# Nanobody mutants against glutaredoxin-1

Target, glutaredoxin-1 from Rhabditida: MANTAVMKLSTPVLQAGATQRQQSEAKYSMFNIKMSNVKNYVDALIASKKVVVFSKSYCPYCTKARKALASFPLKEDALEWIEINERSDCSQIQDYLLSVTGSRSVPRVFIGGEFFGGGDQTAAAKQSGLLEKKLRAVAAI

Starting nanobody, numbered sequentially along the chain: QLQLVESGGGLVQAGGSMRLSCAASRNIDDYAMGWHRQAPGKQRELVAKIYGEDTFYADSVKGRFTISRDNTKNTVYLQMNSLKVEDTAVYYCAALDVSNMKKYWGQGTQVTVSS

Backbone model:
């Protein structure tokens, strides 16, 4: 899949000679379109999968979450793992995640449509048995 | 990238035993390894999984099947005892690369349990 699908959310193109008001309105419209598309994407994904993780490939806290989840017999389609660090909308995704979870940090782990925690919280939940309970409650295992 | 090759399948009498092997083409220390099976006309199901010291078994095979691994040989085993006709299926080795959550499948080996 080409990045075109995400950035068909392409920025409005300003013509030479545009007024400052026109330039400001175009930038504002572009920002609203990007945030609306990201919100729709993230919300739909979180609602459609039993476990959704937003991650960056180089993050050690994301490794903690990966190891914790890998220890369980997740059903075939239960998990969606999203690496965001190479996406053109990475910053917008993190801004939206800040608004719904309280932090831009990764990982952001969602279970059953609800924010569950970051990397440390997910690893601690495995050790305490809470992660298993939550995964069973949403039929992810 | 990662290649998985199953072996050890075949025909066996009910009540008998069989050991499946899955040879991986590279080091599997950081992989969650598992066996799945698919009977004719049915969906593929997880049979057993091992990651580190954590193991899981489907209820239908608990007490009869044992998953194990030998990381020095990059090999995963499924020891199947007290076999039943309902264990007849194609058995697939699966690996989950925990560093990137990518999943790999073998080509499968047929196990047929005759009465």
């Amino acid at each position: 899949m080409a990045n075109t699908a995400v950035m068909k959310l392409s920025t409005p193109v300003l013509q030479a000679g545009a007024t400052q008001r026109q330039q400001s309105e175009a930038k504002y419209s572009m920002f609203n379109i990007k945030m609306s598309n990201v919100k729709n994407y993230v919300d739909a994904l979180i609602a459609s999968k039993k476990v959704v993780v937003f991650s960056k490939s180089y993050c050690p806290y994301c490794t903690k979450a990966r190891k914790a989840l890998a220890s369980f017999p997740l059903k075939e389609d239960a998990l969606e793992w999203i690496e965001i660090n190479e996406r053109s909308d990475c910053s917008q995704i993190q801004d939206y995640l800040l608004s719904v979870t309280g932090s831009r940090s990764v990982p952001r782990v969602f279970i059953g449509g609800e924010f569950f925690g970051g990397g440390d919280q997910t690893a601690a939940a495995k050790q305490s048995g809470l992660l298993e309970k939550k995964l069973r409650a949403v039929a992810a295992i | 990238q990662l290649q998985l090759v199953e072996s050890g399948g075949g025909l066996v009498q009910a009540g008998g035993s069989m050991r499946l092997s899955c040879a991986a083409s590279r080091n599997i220390d950081d992989y969650a390894m598992g066996w799945h099976r698919q009977a004719p006309g049915k969906q593929r199901e997880l049979v057993a999984k091992i990651y580190g010291e954590d193991t899981f078994y489907a209820d239908s095979v608990k007490g009869r099947f044992t998953i194990s691994r030998d990381n020095t040989k990059n090999t995963v085993y499924l020891q199947m005892n007290s076999l039943k006709v309902e264990d007849t299926a194609v058995y697939y080795c699966a690996a989950l690369d925990v560093s990137n959550m990518k999943k790999y499948w073998g080509q499968g080996t047929q196990v047929t349990v005759s009465s």

All structures and changes in binding here were computed by a model assessing predicted interfaces, and none was measured.

## CDR3 beside the target's Arg66

The first mutant carried S99E in CDR3, where the binder's Ser99 made a backbone hydrogen bond to Arg66 on a target helix. Predicted binding was weaker than for the starting design, which remained the parent. The model could not place the mutant reliably, so the cause was unclear, but an acid near an arginine was evidently no guarantee of a useful salt bridge.

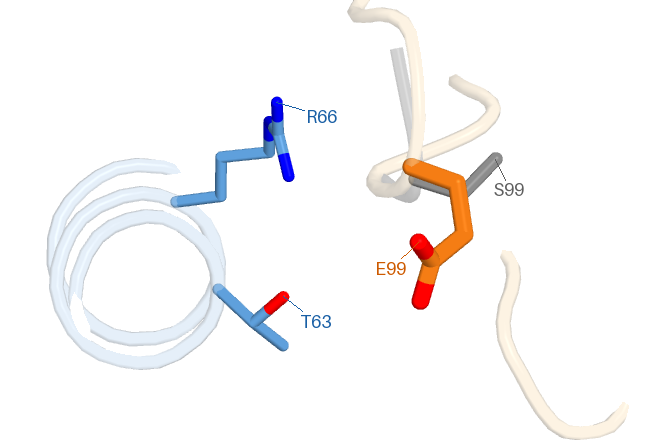
S99E beside the target's Thr63 and Arg66, with the old side chain in gray, the new one in orange and target residues in blue. Only one of the repeated predictions is pictured each time, with dashes for its possible hydrogen bonds; some don't hold up in repeat predictions, and the text doesn't count them.

## CDR2 around the target's Ser71

D54L replaced a CDR2 aspartate that rested against the target's Ser71 and formed a salt bridge with its Lys126. The edit was computed to be unfavorable and was dropped. No dependable pose emerged, although leucine cannot pair with a lysine's charge, which probably contributed.

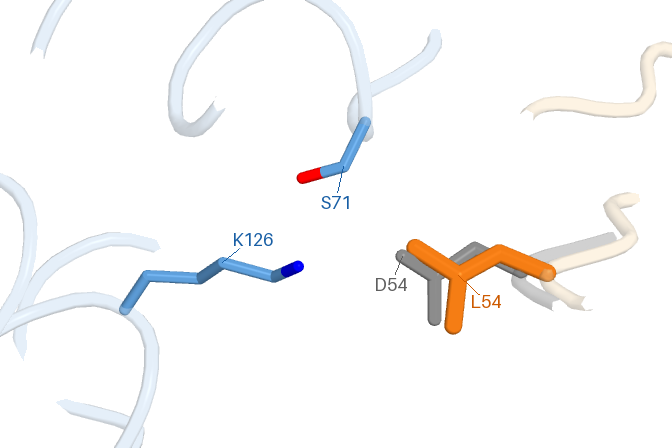
D54L laid onto the parent's pose, with the target's Ser71 and Lys126.

The edit K49I changed a CDR2 lysine that hydrogen-bonded to the target backbone at Ala70 and Phe72 and lay against Phe72, where the helix gives way to a loop. Predicted affinity decreased, and the parent was kept. The mutant's placement was uncertain. A short, β-branched side chain may have given up the hydrogen bonds without fitting well enough to compensate.

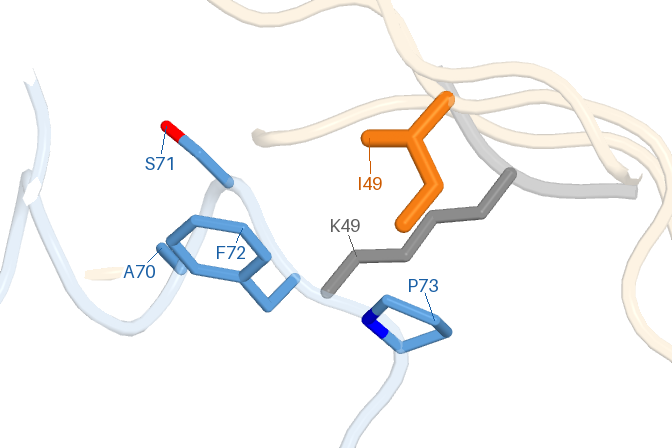
K49I with target residues Ala70, Ser71, Phe72 and Pro73.

D54Q put a neutral amide in place of the aspartate that met the target's Ser71 and Lys126. By the model, this mutant was less likely to bind, so Asp54 stayed. Its pose was also unresolved. Since both a hydrophobic and a polar replacement fell short, the negative charge facing Lys126 was plausibly what mattered.

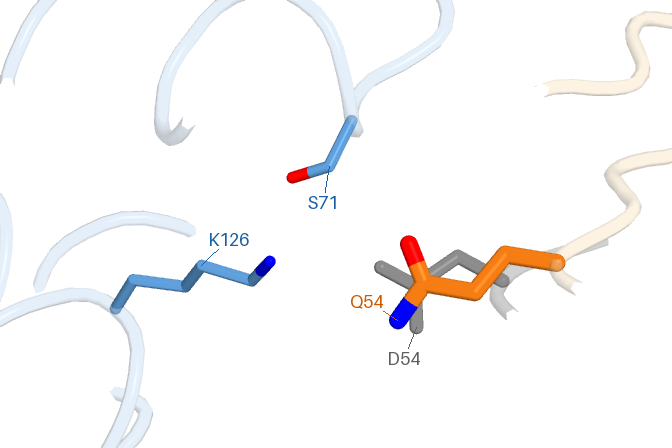
D54Q beside the target's Ser71 and Lys126.

## The target helix at Arg66 and Lys67

G52E added a side chain at a CDR2 glycine that had no consistent contact with the target. Predicted affinity was higher, and this mutant became the parent. Glu52 formed a salt bridge with the target's Lys67, while the target's Ser71 gained a hydrogen bond from the binder's Asp54 and lost its contact with Tyr51. The new charge pair was the likeliest source of the gain.

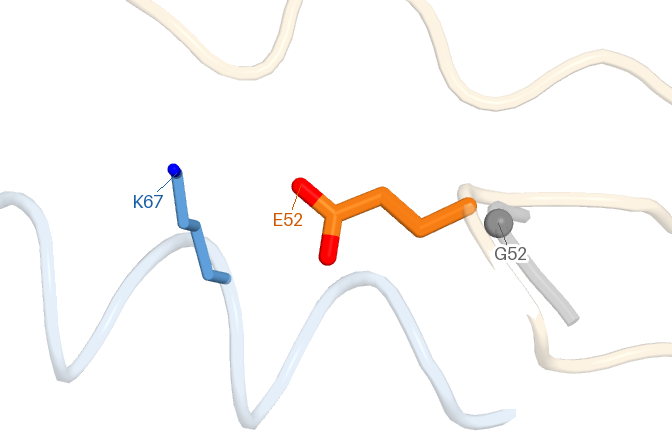
G52E and the target's Lys67.

In CDR3, S99R substituted arginine for the serine whose backbone bonded to the target's Arg66. The result was lower predicted affinity, and the edit was set aside. Arg99 kept the backbone bond, but the binder's Asp54 lost its hydrogen bond to Ser71. With glutamate also disfavored earlier, this position may poorly accommodate long, charged side chains of either sign.

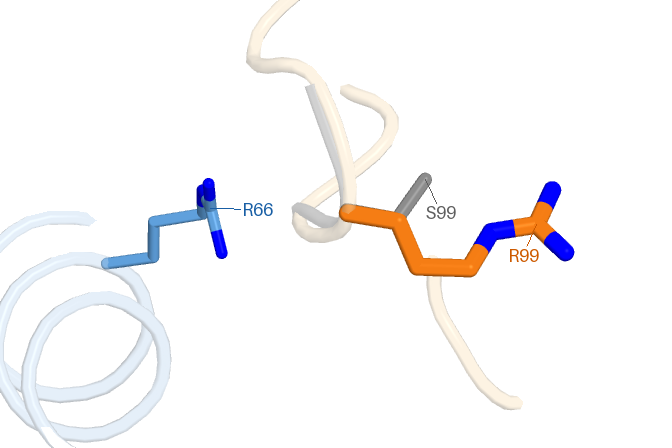
S99R next to the target's Arg66.

E52D shortened the binder's acid that paired with the target's Lys67 by one methylene group. Predicted binding was weaker, so Glu52 was retained. Asp52 made no lasting contact, and Asp54 lost both its hydrogen bond and its packing with the target's Ser71. New contacts from the binder's Tyr51 to Ser71 and from its Trp105 to the target's Glu76 did not make up the difference. Aspartate was probably too short to reach the lysine.

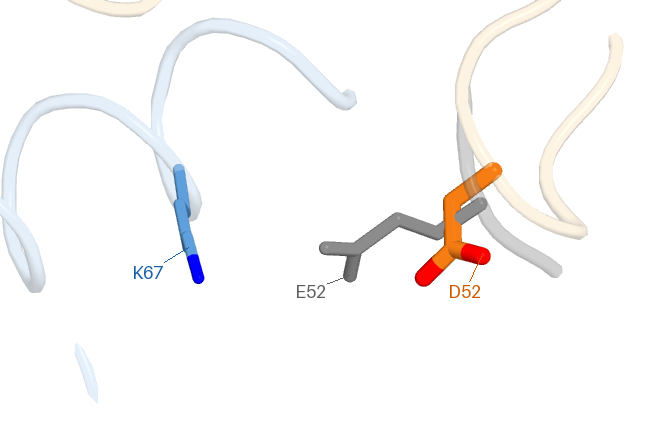
E52D with the target's Lys67.

## CDR2 and the target's helix-to-loop junction

K49L exchanged the lysine bonded to the backbone of the target's Ala70 and Phe72 for leucine. Predicted affinity was essentially unchanged, and the parent kept Lys49. Leu49 nestled against the target's Ser71, Phe72 and Pro73, while the binder's Ser99 lost its backbone bond to Arg66. Broader nonpolar contact apparently offset the missing hydrogen bonds, something the differently branched isoleucine had not managed in the starting design.

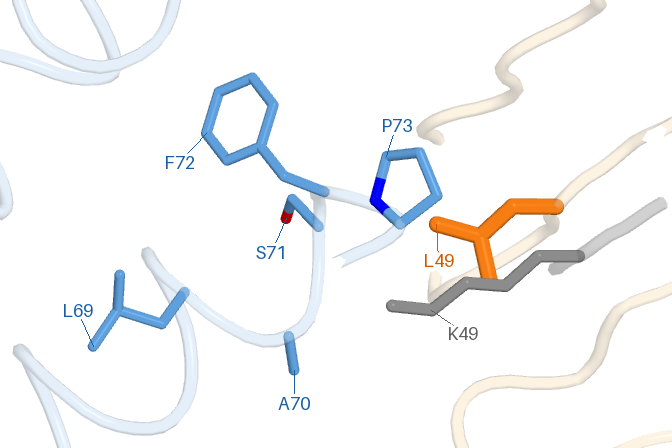
K49L among target residues Leu69, Ala70, Ser71, Phe72 and Pro73.

T55I altered a CDR2 threonine that did not steadily touch the target. Predicted affinity increased greatly, and the mutant, now carrying G52E and T55I, became the parent. Ile55 made no steady contact either, and the only addition was the binder's Trp105 settling against the target's Glu76. The contacts did not explain so large an effect. Isoleucine may have stabilized the local backbone and so helped position its neighbors Asp54 and Phe56.

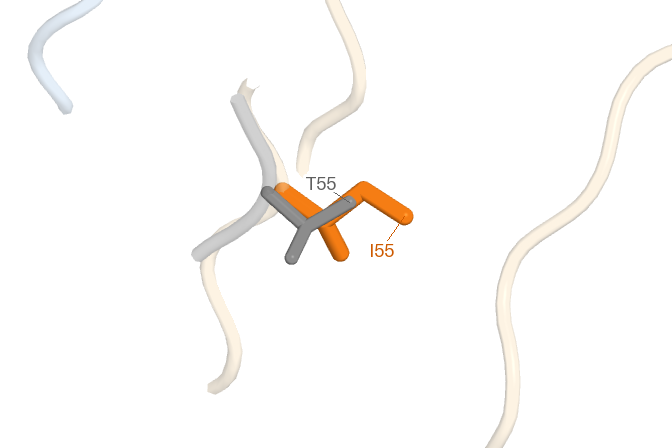
T55I, with no target residue near enough to be drawn.

The edit Y51M replaced the CDR2 tyrosine lying across Lys67 and Ala70 of the target helix. Predicted binding was much weaker, and the parent stood. The model found no convincing arrangement for this complex. Flexible methionine probably could not reproduce the broad, rigid face that the ring offered the helix.

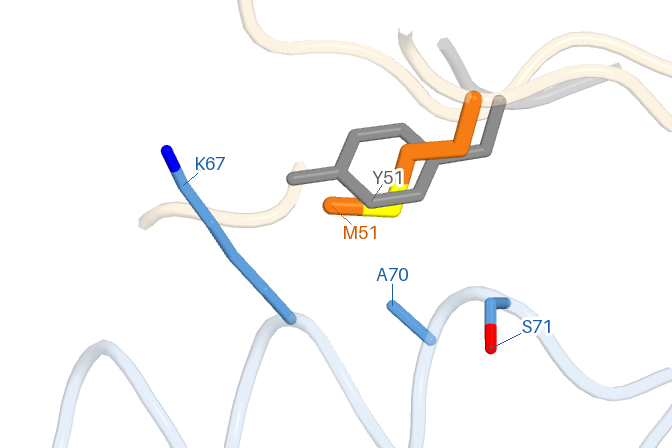
Y51M beside the target's Lys67, Ala70 and Ser71.

Y51L put leucine in place of the same tyrosine over the target's Lys67 and Ala70. This was computed to be strongly unfavorable, and Tyr51 was kept. Again there was no trustworthy pose. Together, the two mutants suggested that hydrophobicity alone was insufficient, and that tyrosine's shape, reach or hydroxyl group was needed.

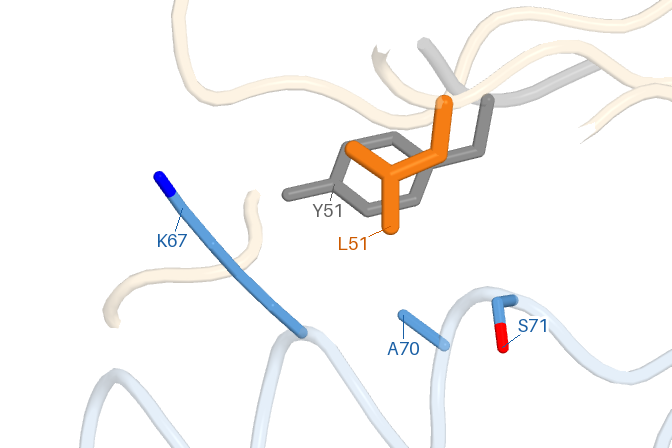
Y51L beside the target's Lys67, Ala70 and Ser71.

K49W introduced tryptophan at the lysine that touched the target's Phe72 and bonded to the backbone there and at Ala70. Predicted binding was stronger, and the edit joined G52E and T55I in the parent. Trp49 kept the bond to Ala70, gave up the one to Phe72, and lay against Phe72 and Pro73. Elsewhere, the binder's Tyr51 regained contact with Ser71, and its Met101 reached the target's Leu79. The target's Glu76 lost a salt bridge with the binder's Arg44 and its contact with Trp105, and the backbone bond from Ser99 to Arg66 also went. The indole likely outweighed these losses by combining a hydrogen-bond donor, as in lysine, with nonpolar surface, as in leucine.

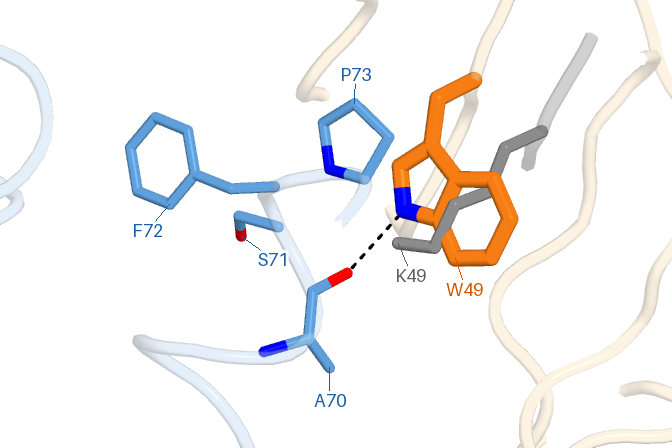
K49W with target residues Ala70, Ser71, Phe72 and Pro73.

W49V then swapped that tryptophan, bonded to the target's Ala70 and covering Phe72 and Pro73, for valine. The model rated the mutant far less likely to bind, so Trp49 remained. No reliable structure was obtained. Valine is small, has no side-chain donor and is β-branched like isoleucine, so it probably supplied neither the bond nor the packing.

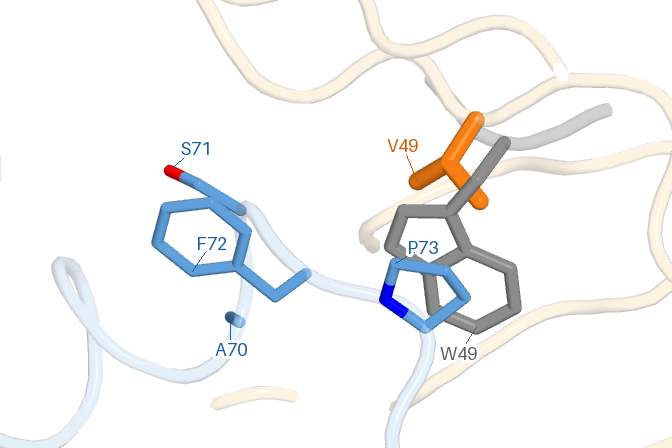
W49V with target residues Ala70, Ser71, Phe72 and Pro73.

## CDR3 at the edge of the interface

S99N changed the binder's Ser99, which in this parent only grazed the target's Arg66. Predicted binding stayed about level, and the edit was not carried forward. Asn99 restored the backbone hydrogen bond to Arg66, suggesting that this bond added little and that a small neutral residue was tolerated.

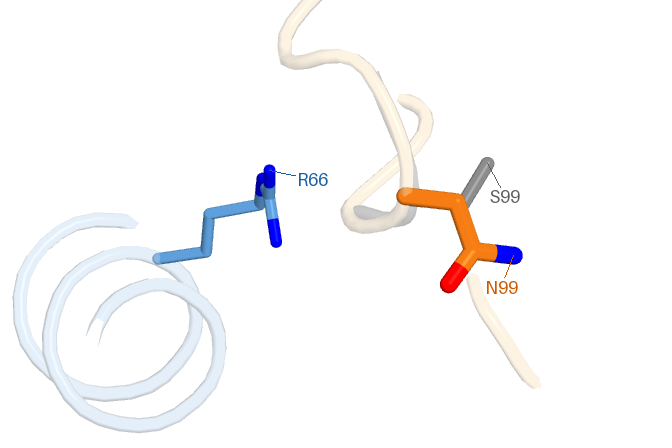
S99N next to the target's Arg66.

N100S shortened the neighboring CDR3 asparagine, also in only marginal contact with the target's Arg66. There was no appreciable change in predicted affinity, and the parent was retained. Ser100 had no persistent contact with the target, so probably neither side chain contributed much.

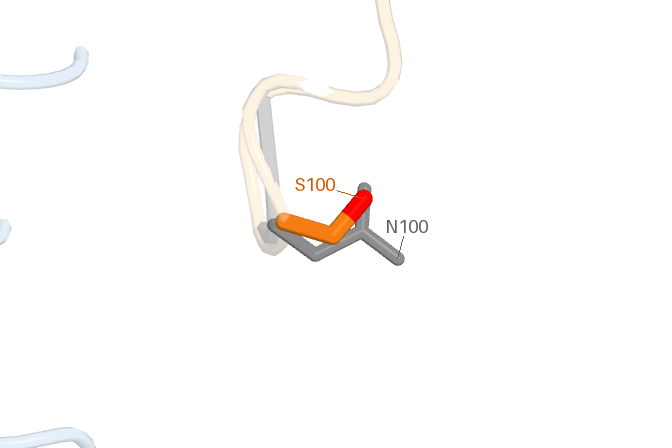
N100S, with no target residue close enough to appear.

## The whole interface

The best design of the series carried K49W, G52E and T55I. Its predicted binding was far stronger than that of the starting nanobody, and its interface was modelled with confidence.

Its sequence: QLQLVESGGGLVQAGGSMRLSCAASRNIDDYAMGWHRQAPGKQRELVAWIYEEDIFYADSVKGRFTISRDNTKNTVYLQMNSLKVEDTAVYYCAALDVSNMKKYWGQGTQVTVSS

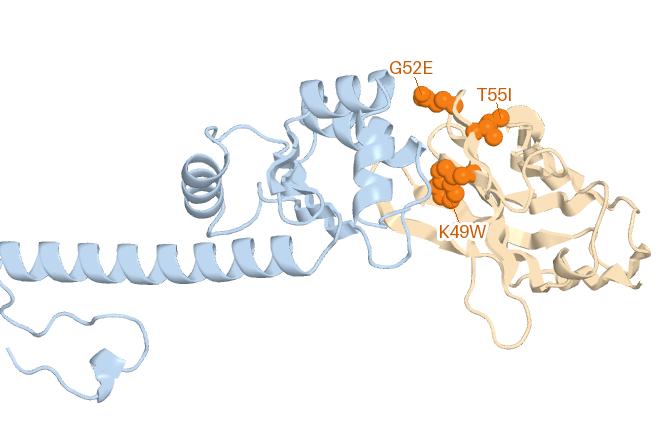
The whole final complex, with the target in pale blue, the binder in pale orange and side chains that differ from the start as orange spheres.

The predictions favored a binder covering the target helix from Arg66 to Ser71 and the loop after it, largely through CDR2. On the binder, position 49 did best with tryptophan, which offered both a donor for the target backbone and a large surface for Phe72 and Pro73. Position 51 favored tyrosine against the helix. Acids suited the target's lysines, with aspartate at 54 for Lys126 and the longer glutamate at 52 for Lys67, although the latter bridge was not among the final model's steady contacts. Isoleucine was strongly preferred to threonine at 55, presumably for an indirect reason.

Several unedited binder residues completed the modelled interface, so their preferences remained untested. Leu46 and Phe56 met the target's Pro73, with Phe56 also reaching Phe72 and Arg136. In CDR3, Leu96 and Val98 lay on the helix, Val98 bonding to Arg66 through its backbone. Met101 touched the target's Arg66, Leu79 and Trp81, and Lys103 bonded to the backbone of its Leu74.

By the predictions, a binder should avoid valine or isoleucine at 49, aliphatic replacements for Tyr51, a shortened acid at 52, neutral residues at 54 and long charged side chains at 99. Exchanges between serine and asparagine at 99 and 100 made little computed difference.